Client: Which surface of ribosome-binding factor A, from an unclassified Candidatus Dependentiae bacterium, does this minibinder cover?

Target: MKSVSEIKRARKESQLQRVVSQLLLEQTLDDPILKGIFVNRAELNPKKTVCTVLFYSELGKEHFEKILQHLILYKPSLRSAIAREVPGRYTPDIVFRYDDQLIKQLALENLIESLKD

Starting binder: SAFEKMVEKLDKEQVEKFLEAVKEAKEEYLEKNMSIDEFEKMFRLVGFKYLFGSDYIILYLYVMRRIRKGESPEEALNKAREFLEERLRRLEQ

Modelled complex:
């Protein structure tokens, strides 16, 4: 059974995921360096002080790591927008990471498809 | 495909959100004379109106991969719609 605290954190994670995904889509739509980069999900640590944004890249993890310094330039505008749109006493720090779990699932699918050829 | 496997797990409300995204994207494409680049940008915005996370990413990849292989945007969207409608029919039995 989930506690009240766990329910509130899950709701804030969902809200952060939507807000972060929307803002990054809007701000990066015409940024060719970020082509093929998608937000998959957002995680909030138990203390609600750090929000980890997890990405997918069509060109893979190494590509994400190469463009990470460029992506970081969007953090200040993202934090400001979160402060405006997500209720809370404090705005969490934002960390960008690659979503290794999603890529494992998609990589298996691609392997199966290549064997059919 | 990842899309086809995902669709098999969706409930009715989820299927309806996917169908809304596909329907709106098709309407926008047919209403305007879009290049593939314009379609791609519109599809990202329309898709995110209804979906997010892996649902959004998997639908986007399914449709765009078909287009990159030579299907028109309309053909690719219709294929996605076919899977979603079949799933909806099974859920309503």
């Amino acid at each position: 059974m989930k506690s009240v605290s766990e329910i509130k954190r899950a709701r804030k994670e969902s809200q952060l995921q939507r807000v972060v995904s929307q803002l990054l889509l809007e701000q990066t739509l015409d940024d060719p360096i970020l082509k093929g980069i998608f937000v998959n999900r957002a995680e909030l640590n138990p203390k609600k002080t750090v929000c980890t944004v997890l990405f997918y890249s069509e060109l893979g993890k190494e590509h994400f790591e190469k463009i990470l310094q460029h992506l970081i330039l969007y953090k200040p505008s993202l934090r400001s927008a979160i402060a405006r749109e997500v209720p809370g006493r404090y705005t969490p720090d934002i960390v960008f990471r690659y979503d290794d779990q999603l890529i494992k699932q998609l990589a298996l699918e691609n392997l199966i498809e290549s064997l059919k050829d | 495909s990842a899309f086809e496997k995902m669709v098999e797990k969706l409930d009715k409300e989820q299927v309806e959100k996917f169908l809304e995204a596909v329907k709106e994207a098709k309407e926008e494409y047919l209403e305007k004379n879009m290049s593939i680049d314009e379609f791609e940008k519109m599809f990202r915005l329309v898709g995110f109106k209804y979906l997010f996370g892996s649902d959004y990413i998997i639908l986007y990849l399914y449709v765009m991969r078909r287009i990159r292989k030579g299907e028109s945007p309309e053909e690719a969207l219709n294929k996605a719609r076919e899977f979603l409608e079949e799933r909806l029919r099974r859920l309503e039995q």

Consultant: It covers strand residues around the target's Phe38 and Tyr56, flanked by helices bearing Leu25 and Glu109 and loops bearing Leu29 and Glu58. Structures and binding changes here are all computed from modelled interfaces, with nothing measured.

Client: Taking the starting binder as the baseline, what about p.Tyr60Arg with p.Leu61Glu? Tyr60 rests on target Phe38, and Leu61 on target Tyr56 and Glu58.

Consultant: This mutant is computed to be strongly unfavorable, with no reliable placement on the target. Two charges on a largely aromatic patch, one beside a like-charged target glutamate, may be too costly.

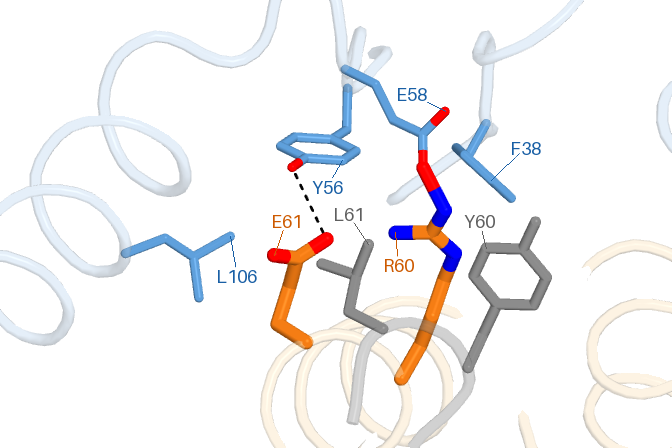
Binder p.Tyr60Arg and p.Leu61Glu near target Phe38, Tyr56 and Glu58, with old side chains gray, new ones orange and target residues blue. Dashes in these pictures mark polar contacts in a single prediction; the text follows the consensus of the predictions, so the two can differ.

Client: And p.Phe48Glu with p.Ile57Leu? Phe48 lies against target Ser21, Gln22 and Leu25, and Ile57 against target Phe38, Asn40 and Tyr56.

Consultant: The pair is computed to be very unfavorable. Glu48 retains only target Leu25, while Leu57 trades target Asn40 for Leu106. Losing the ring's broad coverage is one plausible cause.

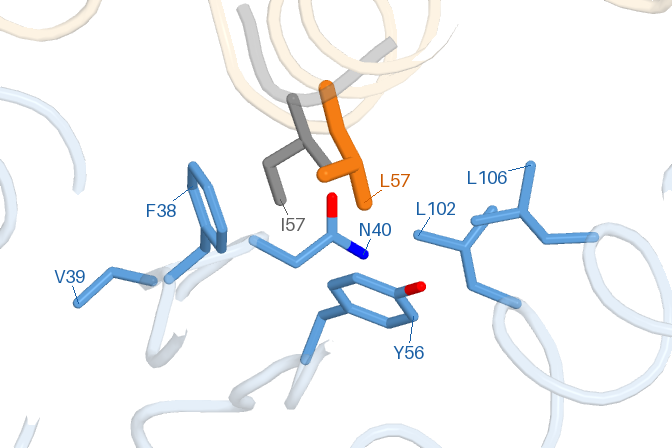
Binder p.Ile57Leu beside target Phe38, Asn40, Tyr56 and Leu106.

Client: Leu45 touches target Leu25 and Leu29, and Phe52 touches target Gln17. What do p.Leu45Val and p.Phe52Gln do?

Consultant: They are computed to be favorable and join the baseline. Val45 keeps target Leu29, Gln52 meets target Arg18, and the binder's Arg44 gains a hydrogen bond to target Thr28. Glutamine may suit that polar edge better, though neither substitution is isolated.

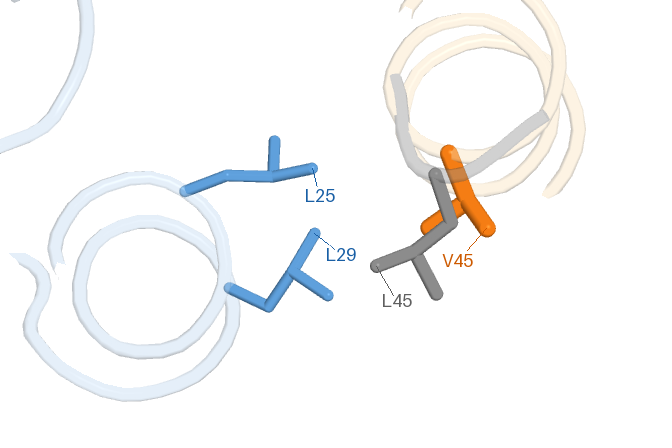
Binder p.Leu45Val beside target Leu25 and Leu29.

Client: What about p.Ser54Lys with p.Tyr60His? Ser54's backbone hydrogen-bonds to target Asn40, and Tyr60 covers target Phe38.

Consultant: The result is computed to be neutral, so the baseline stands. Lys54 keeps the bond, which needs no particular side chain, and reaches target Leu102. His60 still offers target Phe38 a ring.

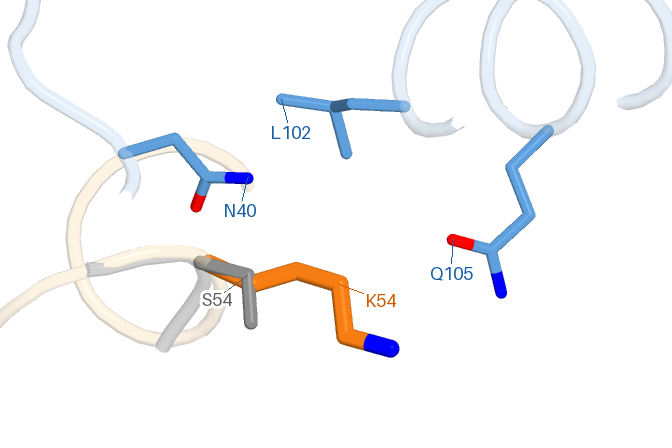
Binder p.Ser54Lys near target Asn40 and Leu102.

Client: Suppose p.Ile58Thr accompanies p.Tyr60Arg. Ile58 only grazes target Leu106, while Tyr60 sits on target Phe38.

Consultant: That is computed to be strongly unfavorable. Thr58 remains marginal. Arg60 touches target Phe38 and forms a salt bridge with target Glu58, but the binder's Leu61 and Arg68 lose that glutamate. The new bridge may simply displace existing contacts.

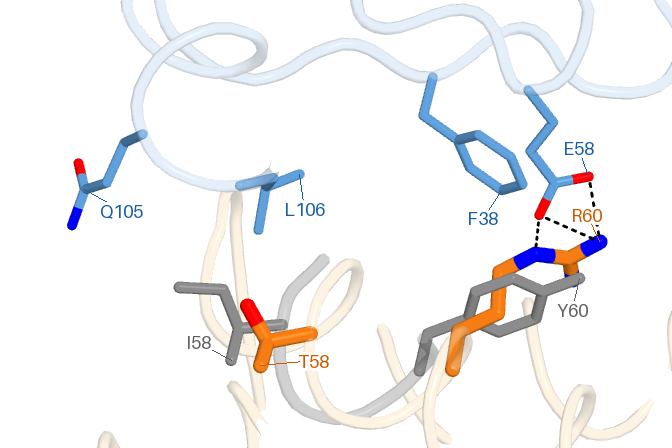
Binder p.Ile58Thr and p.Tyr60Arg with target Phe38, Glu58 and Leu106.

Client: How about p.Ser1Glu and p.Tyr56Ala? Ser1 brushes target Glu109 and Glu113, and the binder's Tyr56 leans on target Phe38.

Consultant: This mutant is computed to be unfavorable. Glu1 just reaches target Glu113, and Ala56 has no lasting contact. Adding an acid beside an acidic helix could hurt, as could shrinking a side chain so far.

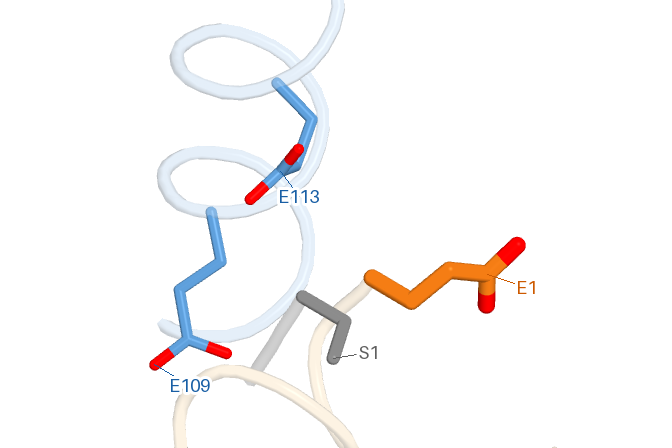
Binder p.Ser1Glu near target Glu109 and Glu113.

Client: And p.Val45Phe with p.Arg65Val? Val45 contacts target Leu29, and Arg65 skims target Asn110.

Consultant: Together they are computed to be highly unfavorable. Phe45 leaves target Leu29 and scarcely reaches Leu25, while Val65 loses touch with the target. The ring may be too bulky for a site that accepts leucine or valine.

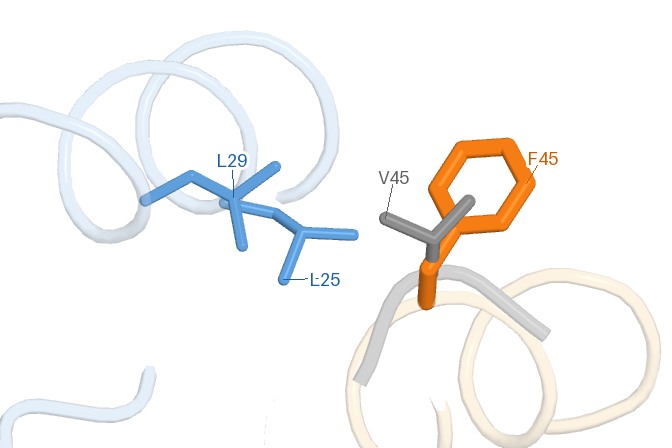
Binder p.Val45Phe beside target Leu25 and Leu29.

Client: Lys5 lies against target Glu109, and the binder's Tyr56 against target Phe38. What follows from p.Lys5Ala with p.Tyr56Leu?

Consultant: The combination is computed to be favorable and becomes the baseline. Ala5 only brushes target Glu109 and Glu113, and Leu56 has no persistent contact. The binder's Lys41 regains a starting salt bridge with target Asp30, but so it does in the unfavorable Ala56 mutant. The contacts leave this gain unexplained.

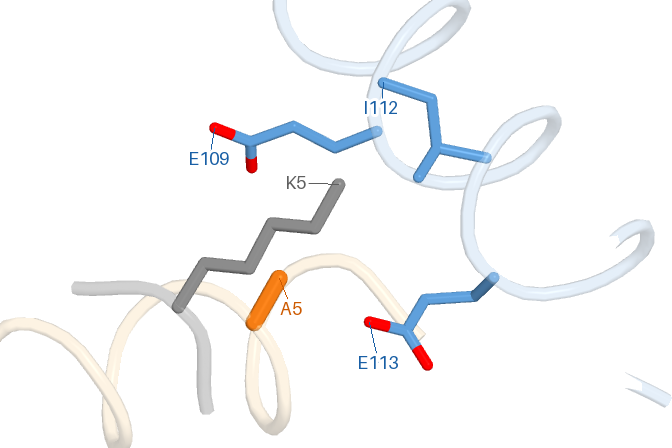
Binder p.Lys5Ala near target Glu109 and Glu113.

Client: What of p.Ser54Leu with p.Arg68His? Ser54 bonds to target Asn40 through its backbone, and Arg68 forms a salt bridge with target Glu58.

Consultant: They are computed to be strongly unfavorable. Leu54 keeps the bond and touches target Leu102, much as lysine does, while His68 loses the target. That points toward the missing bridge, since histidine is shorter and mostly uncharged.

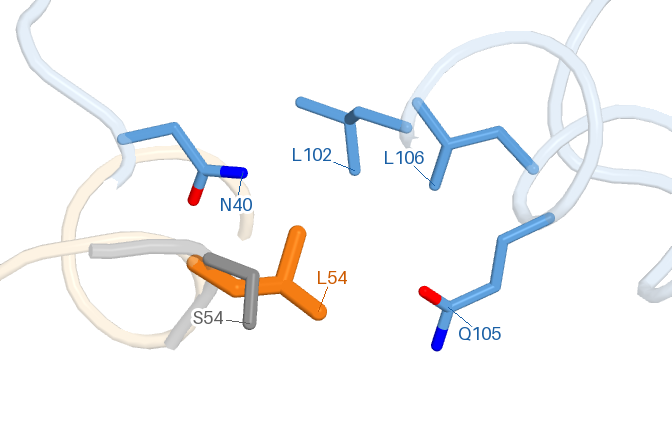
Binder p.Ser54Leu near target Asn40 and Leu102.

Client: Consider p.Ala5Ile with p.Arg44Tyr. Ala5 grazes target Glu109 and Glu113. Arg44 lies across target Leu25 and Phe38 and hydrogen-bonds to the target's Ile37 backbone.

Consultant: The effect is computed to be very unfavorable. Ile5 stays peripheral. Tyr44 keeps both packing partners but loses the bond, and the binder's Tyr60 parts from target Glu58. A rigid ring probably cannot copy arginine's flexible reach to the backbone.

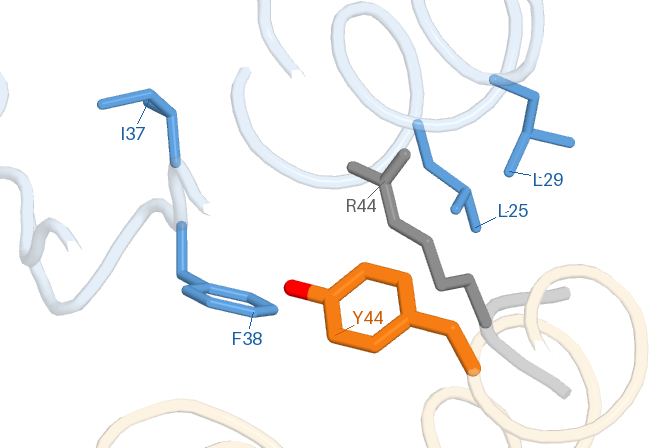
Binder p.Arg44Tyr among target Leu25, Ile37 and Phe38.

Client: And p.Gln52Phe with p.Tyr60Ser? Gln52 touches target Arg18. In this baseline, Tyr60 contacts target Phe38 and hydrogen-bonds to target Glu58.

Consultant: This mutant is computed to be highly unfavorable. Phe52 returns to target Gln17, and Ser60 keeps only target Phe38. Serine likely covers that ring poorly, though undoing the glutamine may also contribute.

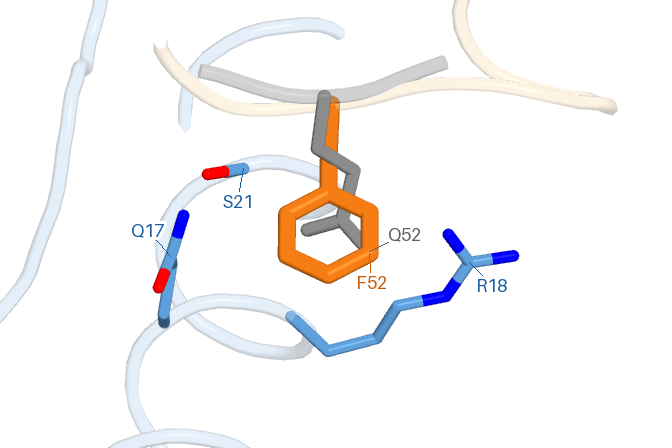
Binder p.Gln52Phe near target Gln17 and Arg18.

Client: Ala2's backbone now bonds to target Asn110, and Ala5 skims target Glu109 and Glu113. What about p.Ala2Ser with p.Ala5Gly?

Consultant: The change is computed to be neutral and is not kept. Ser2 hydrogen-bonds to target Glu109, and Gly5 loses contact, suggesting a tolerant edge. The binder's Arg44 also loses its bond to target Ile37, so that bond alone may not be decisive.

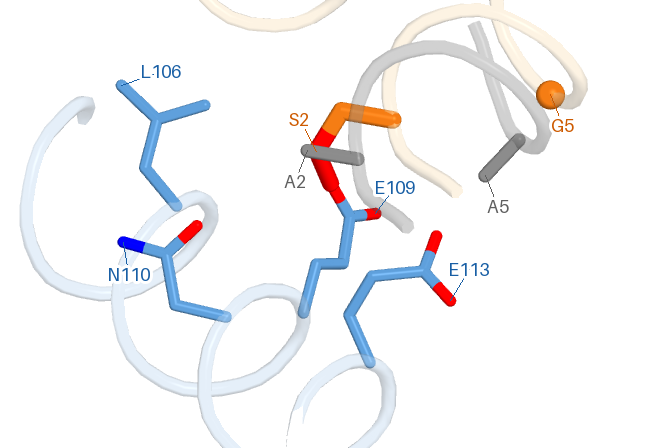
Binder p.Ala2Ser and p.Ala5Gly near target Glu109, Asn110 and Glu113.

Client: How do p.Ile58Met and p.Arg68Met fare? Ile58 now rests on target Leu106, and Arg68 pairs with target Glu58.

Consultant: They are computed to be unfavorable. Met58 preserves its contact, but uncharged Met68 has no steady partner, again implicating the salt bridge. The binder's Arg44 also slips from target Leu25 and Ile37.

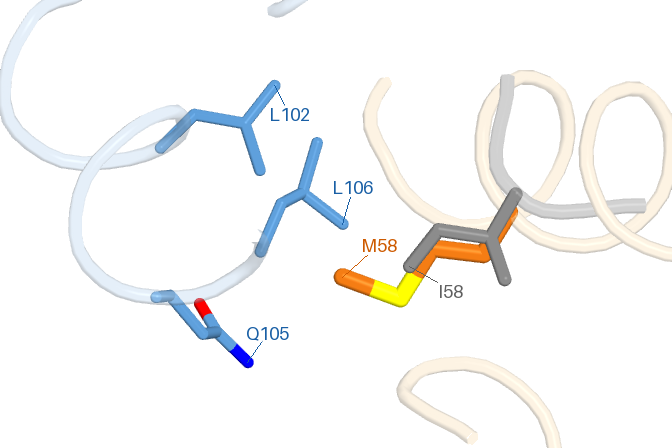
Binder p.Ile58Met beside target Leu102 and Leu106.

Client: What about p.Arg44Glu with p.Phe48Tyr? Arg44 touches target Leu25, Phe38 and the Ile37 backbone, and Phe48 covers target Ser21, Gln22 and Leu25.

Consultant: The pair is computed to be strongly unfavorable. Glu44 still meets target Leu25 and Phe38 but cannot donate a hydrogen bond to the backbone. Tyr48 loses target Gln22, perhaps because its hydroxyl shifts the ring.

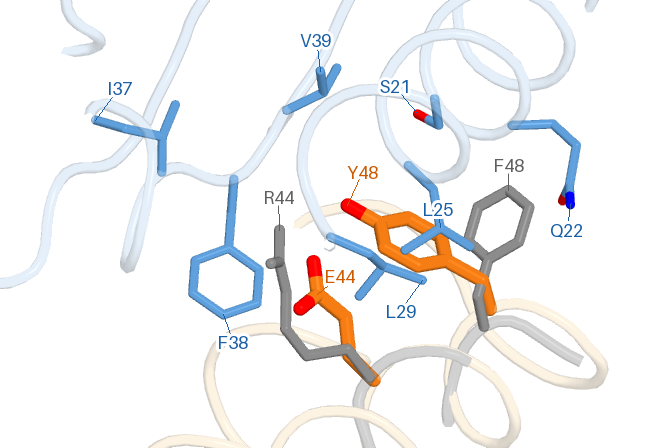
Binder p.Arg44Glu and p.Phe48Tyr with target Ser21, Gln22, Leu25, Ile37 and Phe38.

Client: And p.Gly47Ser with p.Tyr60His? Gly47 has no regular target partner, while Tyr60 contacts target Phe38 and Glu58.

Consultant: This mutant is computed to be favorable and becomes the baseline. Ser47 stays off the target. His60 keeps only target Phe38, which the binder's Leu56 now reaches too. Serine may steady the helix, or the smaller ring may make room. Since His60 also appears in a neutral pair, credit is uncertain.

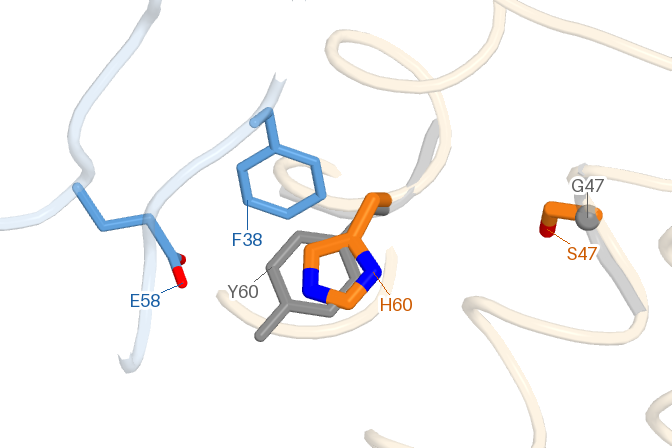
Binder p.Gly47Ser and p.Tyr60His with target Phe38 and Glu58.

Client: Suppose p.Arg44Tyr comes with p.Gln52Ser. Arg44 now spans target Leu25, Leu29 and Phe38 and bonds to the Ile37 backbone, and Gln52 touches target Gln17.

Consultant: That is computed to be very unfavorable. Ser52 hydrogen-bonds to target Gln17, but Tyr44 loses target Leu29 and the backbone bond, and the binder's Lys41 loses target Asp30. Arginine seems to support several contacts together.

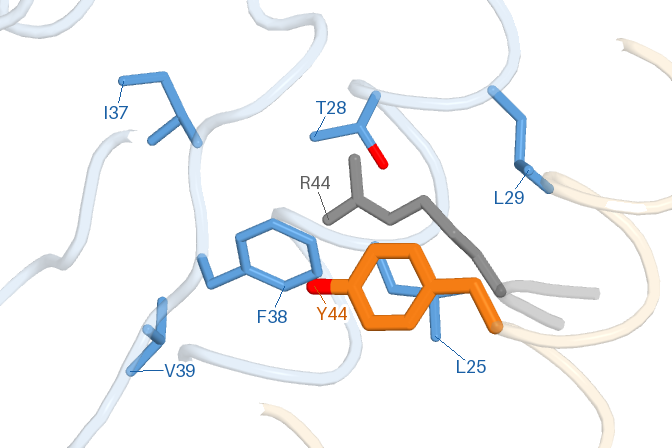
Binder p.Arg44Tyr among target Leu25, Leu29, Ile37 and Phe38.

Client: Leu56 sits on target Phe38, and Leu61 on target Tyr56 and Glu58. What do p.Leu56Ile and p.Leu61Ser do?

Consultant: They are computed to be unfavorable. Ile56 holds its contact, but Ser61 hardly reaches either partner, and the binder's Arg68 loses its salt bridge. Leucine's bulk at 61 probably helps seat this helix.

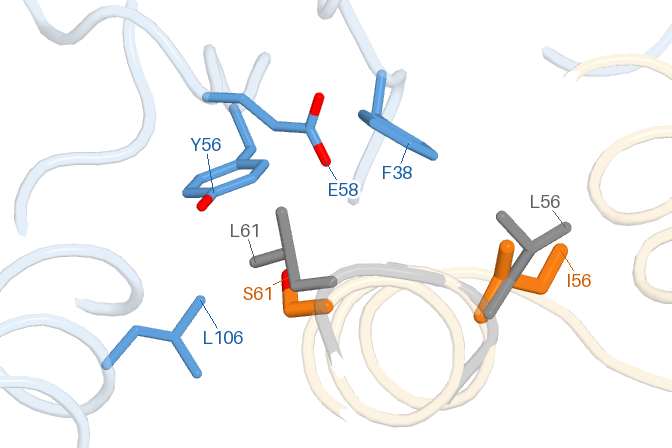
Binder p.Leu56Ile and p.Leu61Ser with target Phe38, Tyr56 and Glu58.

Client: And p.Arg44Phe with p.Leu61Ile? Arg44 engages target Leu25, Leu29, Ile37 and Phe38, and Leu61 engages target Tyr56 and Glu58.

Consultant: The outcome is computed to be strongly unfavorable. Phe44 keeps only target Leu25 and Phe38, Ile61 keeps only target Tyr56, and the binder's Lys41 again loses its bridge. Hydrophobicity alone seems insufficient here.

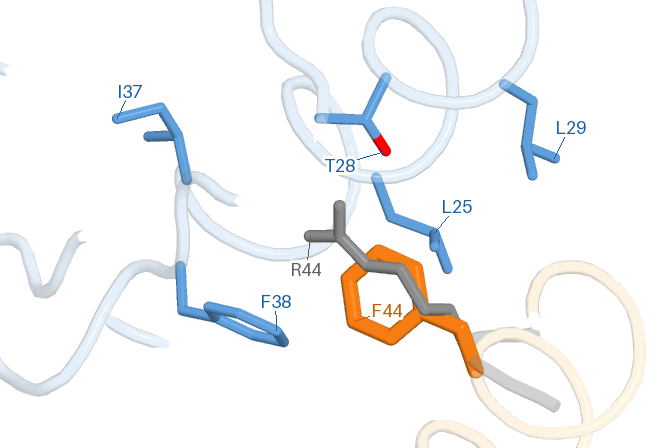
Binder p.Arg44Phe among target Leu25, Leu29, Ile37 and Phe38.

Client: Which design is best overall?

Consultant: It carries p.Lys5Ala, p.Leu45Val, p.Gly47Ser, p.Phe52Gln, p.Tyr56Leu and p.Tyr60His. It is computed to be far more favorable than the start, with a confidently predicted interface.

Final binder: SAFEAMVEKLDKEQVEKFLEAVKEAKEEYLEKNMSIDEFEKMFRVVSFKYLQGSDLIILHLYVMRRIRKGESPEEALNKAREFLEERLRRLEQ

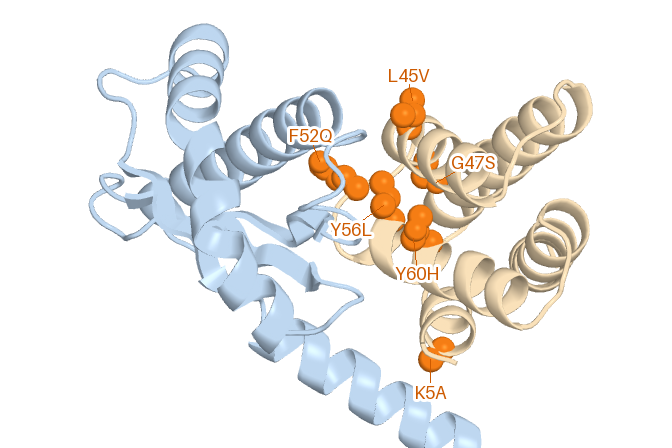
The final complex, with the target pale blue, the binder pale orange and side chains differing from the start as orange spheres.

Client: So what does this target want from a binder?

Consultant: The predictions favor arginine at binder position 44, lying across target Leu25, Leu29 and Phe38 and reaching the Ile37 backbone. They favor Phe48 against the target's Leu25 helix, and Leu56, Ile57, Leu61 and a histidine or tyrosine ring at 60 over the target's Phe38 and Tyr56 patch. Around this core, the binder's Arg68 and Lys41 pair with target Glu58 and Asp30, and its backbone at 54 bonds to target Asn40. The favored binder also has a small side chain at 5, a compact aliphatic one at 45, serine at 47 and glutamine at 52.

The predictions argue against replacing the binder's Arg44, Phe48, Leu61 or Arg68, and against arginine or serine at 60, a ring at 45 or alanine at 56. Every substitution comes paired with another, so these preferences are inferences, best supported where several mutants agree, as at 44.